User: How can a small protein grip a site that mixes greasy side chains with exposed backbone groups needing hydrogen-bond partners? The target is exosome complex component RRP46 from Sauria, and the binder is a 63-residue minibinder.

Target: METEQKRFDSGDLPALRRILCEQGLLSRPDGSASWMQGDTSVLVGVYGPTEVKVSKEIYDKATLEVLLRPKVGLPGVYERSREQMIKKTCEAVVLGTLHPRSSITVVLQVVTDAGSLLASCLNATCVGLMDAGLPMKSLFCGVTCALDADGNITLDPTAKQEKEAQSILTFAIDSTEKKVLMSSTKGTCSVEQLQKCIAASQLASDAIFQFYRDSAHRKYSKW

Starting binder: SRTDEIKEFFKENFADVEITELPNGSLLIFGSSDEDDSVKFGVTKDDIVYFSDNKEELEELLQ

Advisor: It has to bury the nonpolar surface while satisfying the polar groups. Here the binder's first helix lies against a target helix carrying V191, L194 and I198, while its fourth strand pairs with the target backbone at C189 and V191. All structures and binding effects here are computed from models, not measured.

User: Does F9L+N13L+F14W bind more firmly than the start in the model? Binder F9 touches target L194, Q195 and I198; N13 touches I198 and hydrogen-bonds to V180 and Q202; F14 covers V180 and I198.

Advisor: No, less firmly, by prediction. L9 keeps only Q195, L13 loses its hydrogen bonds, and W14 merely grazes target K179 and V180. Both nonpolar coverage and polar anchoring probably suffer.

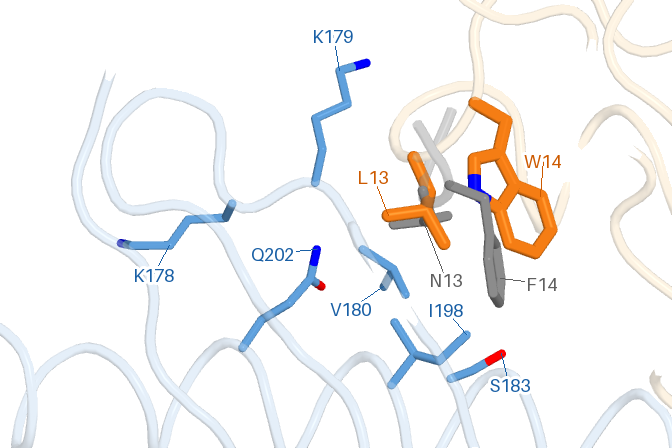
N13L and F14W near target V180, I198 and Q202, with old side chains gray, new ones orange and target residues blue. Here and below, any dashes link polar atoms that lie close in one sampled model; the description keeps to bonds found in a majority of the models.

User: Classify the predicted effect of F10M+F14D+F51T. Binder F10 meets target L194, F14 covers V180 and I198, and F51 rests against T185 and G187 through C189.

Advisor: Sharply decreased, with no reliable pose modelled. Stripping out these rings and putting a charge beside greasy residues plausibly undermines the interface.

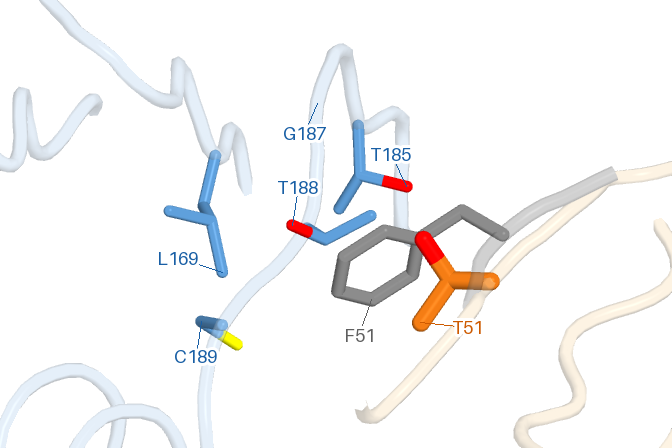
F51T, laid onto the earlier pose, near target T185, T188 and C189.

User: Is N13Y+A15I+K40L worth pursuing? Binder N13 bridges target V180, I198 and Q202, A15 pairs with V180's backbone, and K40 sits near the like-charged K88.

Advisor: No, it is predicted to bind worse. I15 reaches target L181 and L40 removes the charge, but Y13 loses I198 and the Q202 hydrogen bond, which may outweigh those gains.

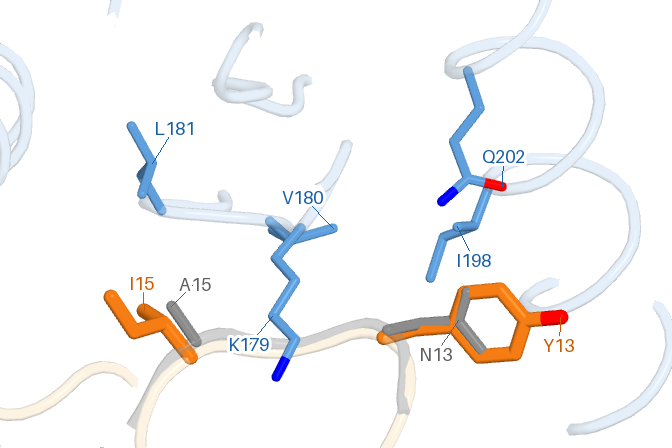
N13Y and A15I near target V180, L181 and Q202.

User: Rate F41E+I48Y+F51Y: helps, hurts or neutral? Binder F41 brushes target S183, I48 brushes C189 and S190, and F51 lies against the T185–C189 stretch.

Advisor: It hurts badly in the prediction, which finds no convincing pose. A charge replacing F41 might disturb the binder's own packing, though the replacements cannot be separated.

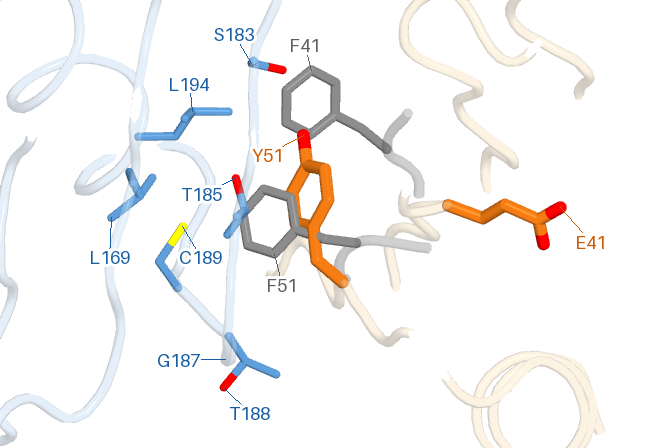
F51Y and F41E near target S183, T185 and C189.

User: Should I prioritize F9Q+A15S+K40Y? Binder F9 spans target L194, Q195 and I198, A15 pairs with V180, and K40 neighbors K88.

Advisor: No, predicted binding falls steeply. Q9 retains only Q195, S15 loses the backbone pairing, and Y40 finds no steady partner. New polar contacts elsewhere apparently cannot make up for this.

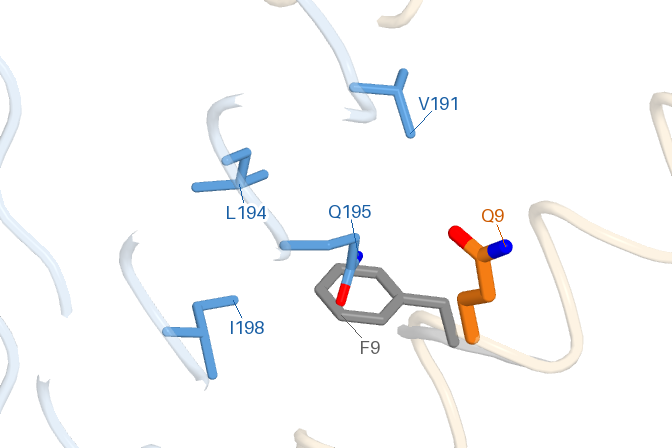
F9Q near target L194, Q195 and I198.

User: Is predicted binding diminished in G31Q+V39Q? Neither binder residue has a steady target contact.

Advisor: No, it is enhanced in the model, and this variant becomes the current lead. Q31 hydrogen-bonds to the backbone of target V180, and Q39 to that of S183, although binder F51 loses G187 and C189. Glutamine's reach and amide group likely suit this exposed strand.

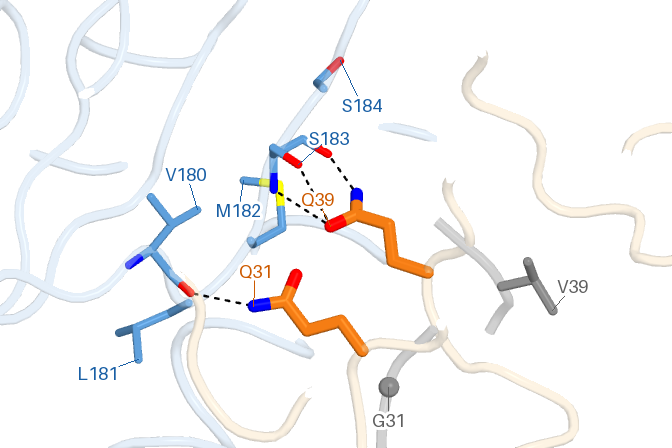
V39Q and G31Q near target V180 through S184, with the old binder laid onto the new pose.

User: I'm curious whether N13D+I48N+V49N holds more firmly than the current lead. Binder N13 links target V180, I198 and Q202, I48 grazes C189 and S190, and V49 pairs with C189 while touching V191 and L194.

Advisor: No, far less firmly by prediction, and the pose is uncertain. Polar asparagine probably fits poorly in V49's greasy surroundings, and aspartate lacks N13's side-chain hydrogen-bond donor.

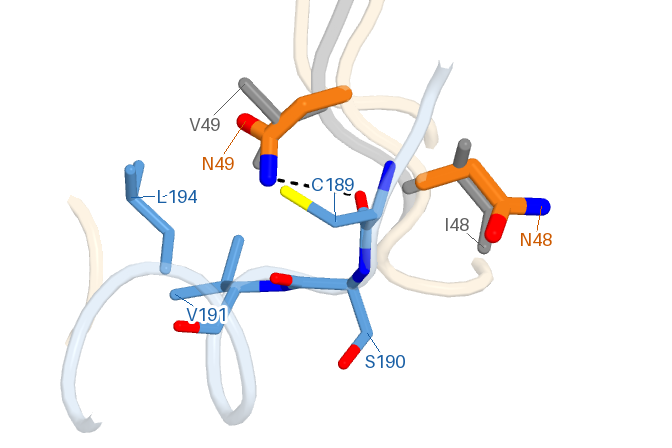
V49N and I48N near target C189, S190, V191 and L194.

User: How would you classify Q31L+V43Y? Binder Q31 bonds to target V180's backbone, and V43 just reaches V191.

Advisor: Predicted binding is greatly decreased. Y43 leans on target V191, but binder D47 loses its packing there, and L31 only skims S183. Leucine cannot make the amide's hydrogen bond, a likely contributor.

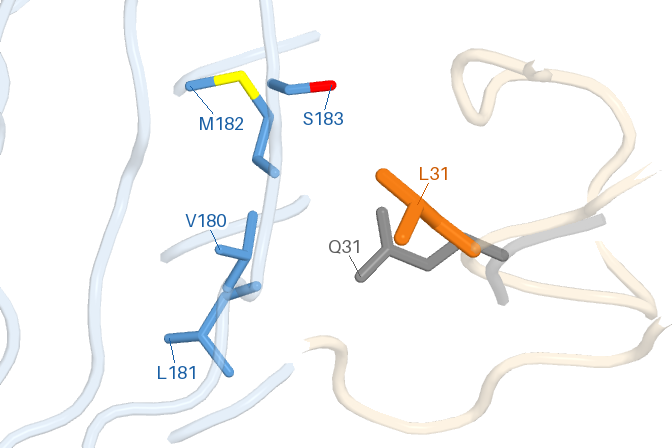
Q31L near target V180 through S183.

User: Is F10Y+E12D+Q31L worth pursuing? Binder F10 contacts target L194, E12 grazes K179, and Q31 bonds to V180.

Advisor: No, it is expected to bind far worse, with no dependable pose. Q31L again accompanies a large loss, and Y10's hydroxyl may be unwelcome near L194, but neither is tested alone.

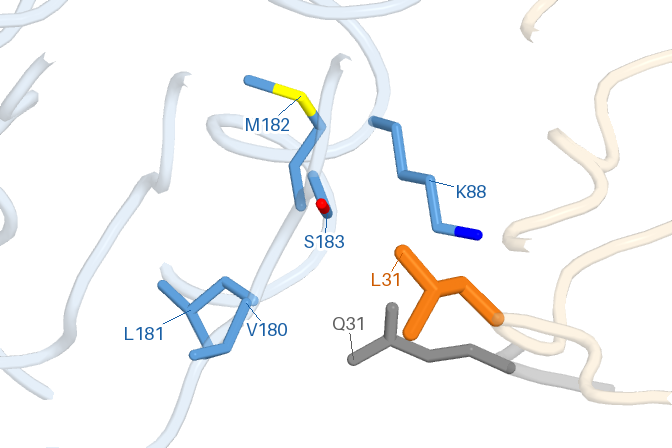
Q31L near target K88 and V180 through S183.

User: How do you rate K11R+F41I+I48M? Each old residue touches the target only lightly: K11 at K179, F41 at S183, and I48 at C189 and S190.

Advisor: It helps, by prediction, and becomes the current lead, keeping both glutamines. R11 and I41 remain marginal, while M48 settles against target S190. Binder A15 gains L181, S38 gains K88, and Q39 shifts from S183 to S184 and T185. A subtle reseating may explain the gain, with no single replacement clearly responsible.

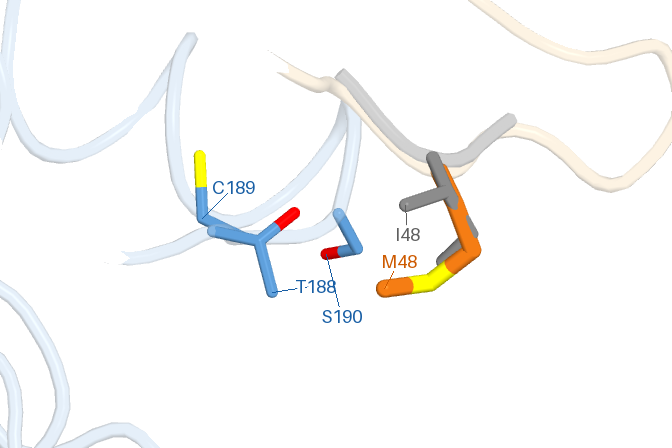
I48M near target T188, C189 and S190.

User: Does T20I+S32G+E60R deserve priority? None of these binder residues steadily contacts the target.

Advisor: No, modelled binding drops heavily. The new residues make no steady contact either, yet binder S38 loses K88, and Q39 loses S184 and its T185 hydrogen bond. The effect looks indirect, perhaps through glycine loosening a loop.

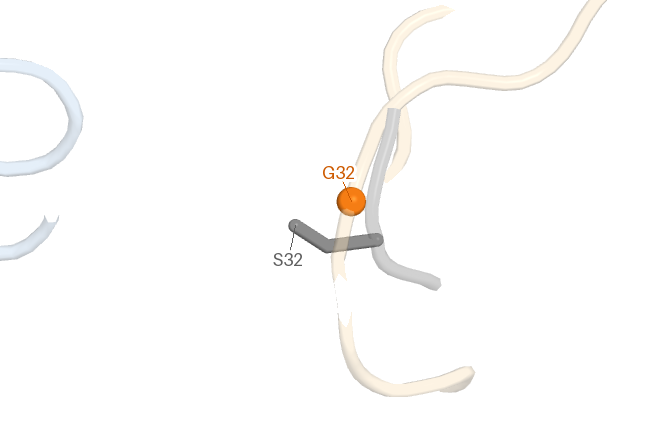
S32G, with no target residue close enough to draw.

User: Does E12Y+Q39R+Y50R diminish binding? Binder E12 brushes target K179, Q39 touches S184 and bonds to T185's backbone, and Y50 rests on T188.

Advisor: Yes, in the prediction. Y12 stays peripheral, R39 keeps the hydrogen bond without the packing, and R50 hardly reaches target T188. The arginines seem to fit less snugly.

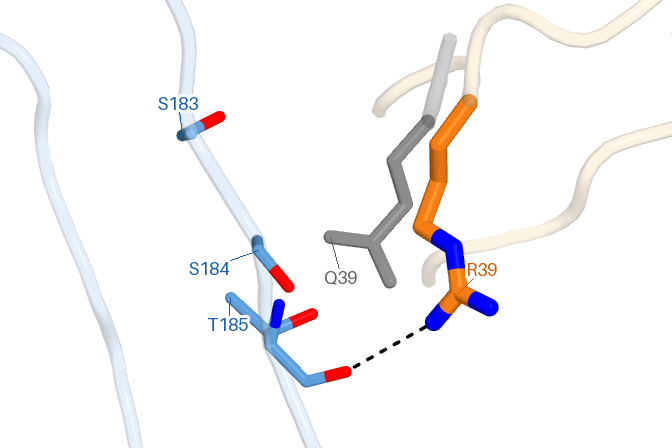
Q39R near target S183, S184 and T185.

User: Would R11Y+N13Q+V49I hold more firmly than the current lead? Binder R11 grazes target K179, N13 links V180, I198 and Q202, and V49 bonds to T188 and C189 while touching V191 and L194.

Advisor: No, much less firmly in the model. Y11 stays marginal, and Q13 keeps its hydrogen bonds but leaves target I198. I49 loses the T188 bond and its packing against C189 and V191. Even an extra carbon may be too much at these positions.

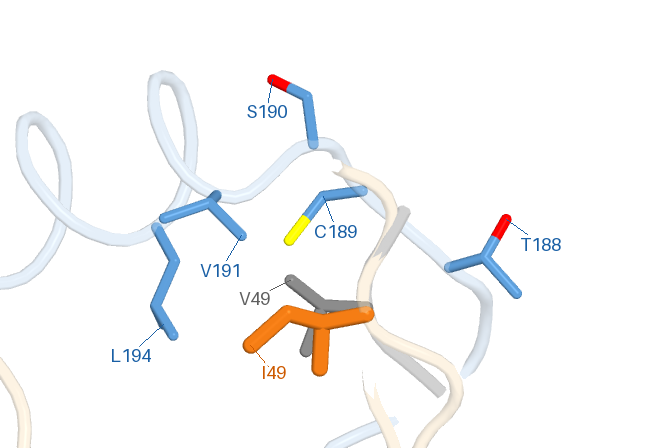
V49I near target T188, C189, V191 and L194.

User: Classify F10H+N13Q+D47R. Binder F10 meets target L194, N13 links V180, I198 and Q202, and D47 touches V191 and pairs with its backbone.

Advisor: Predicted binding is decreased. R47 preserves D47's contacts, but H10 and binder F9 both ease off target L194, and Q13 again leaves I198. Thinner nonpolar coverage is the likely cost.

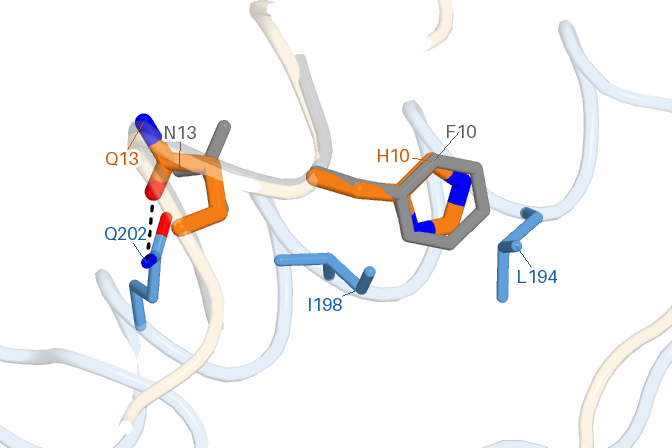
N13Q and F10H near target L194, I198 and Q202.

User: Is E12G+F14Y+A15S worth pursuing? Binder E12 skims target K179, F14 covers V180 and I198, and A15 pairs with V180 and touches L181.

Advisor: No, predicted binding is far worse. G12 and Y14 keep their predecessors' contacts, while S15 trades target L181 for another bond to V180. Binder S38 and Q39 also lose contacts. These shifts hardly explain so large a drop; glycine may destabilize the first helix.

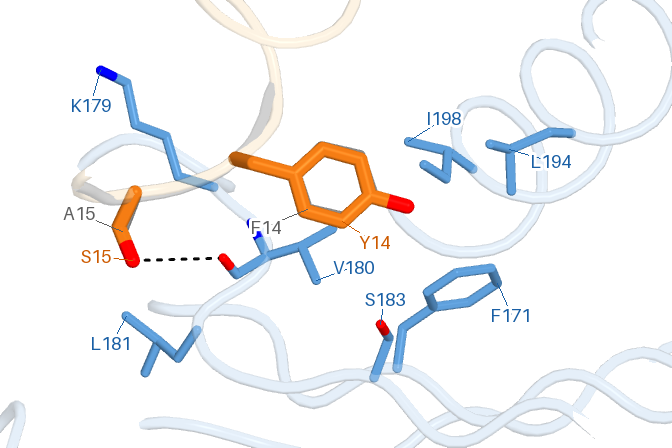
F14Y and A15S near target V180, L181 and I198.

User: Which design comes out best, and what does this target want?

Advisor: The best carries K11R+G31Q+V39Q+F41I+I48M. It is predicted to bind far better than the start, with a confidently modelled interface.

Final binder: SRTDEIKEFFRENFADVEITELPNGSLLIFQSSDEDDSQKIGVTKDDMVYFSDNKEELEELLQ

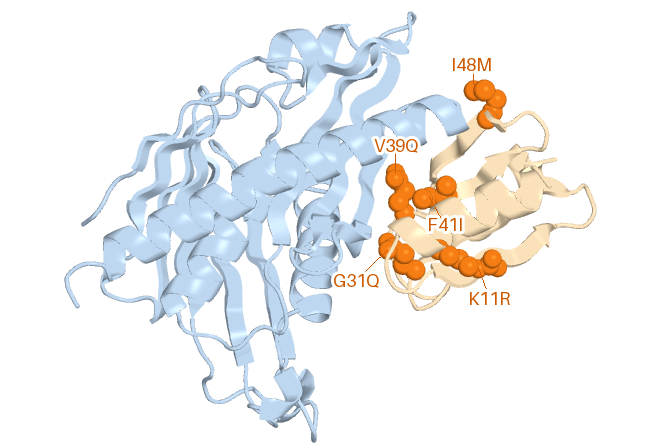
The whole final complex, target pale blue and binder pale orange, with changed side chains as orange spheres.

Because replacements come in groups, each position's preference is an inference. The predictions favor phenylalanines at binder positions 9, 10 and 14 over target L194, I198 and V180, with I6 against V191. They favor compact N13, which combines hydrogen bonding with I198 contact, and A15 beside L181. Along target T185–V191, they favor backbone pairing through binder D47 and V49, flexible M48, and aromatic Y50 and F51. Glutamines at 31 and 39 suit the target's exposed backbone. The predictions argue against polar or charged groups on the greasy patch, larger side chains at 13 and 49, leucine at 31, and possibly new glycines, even away from the interface.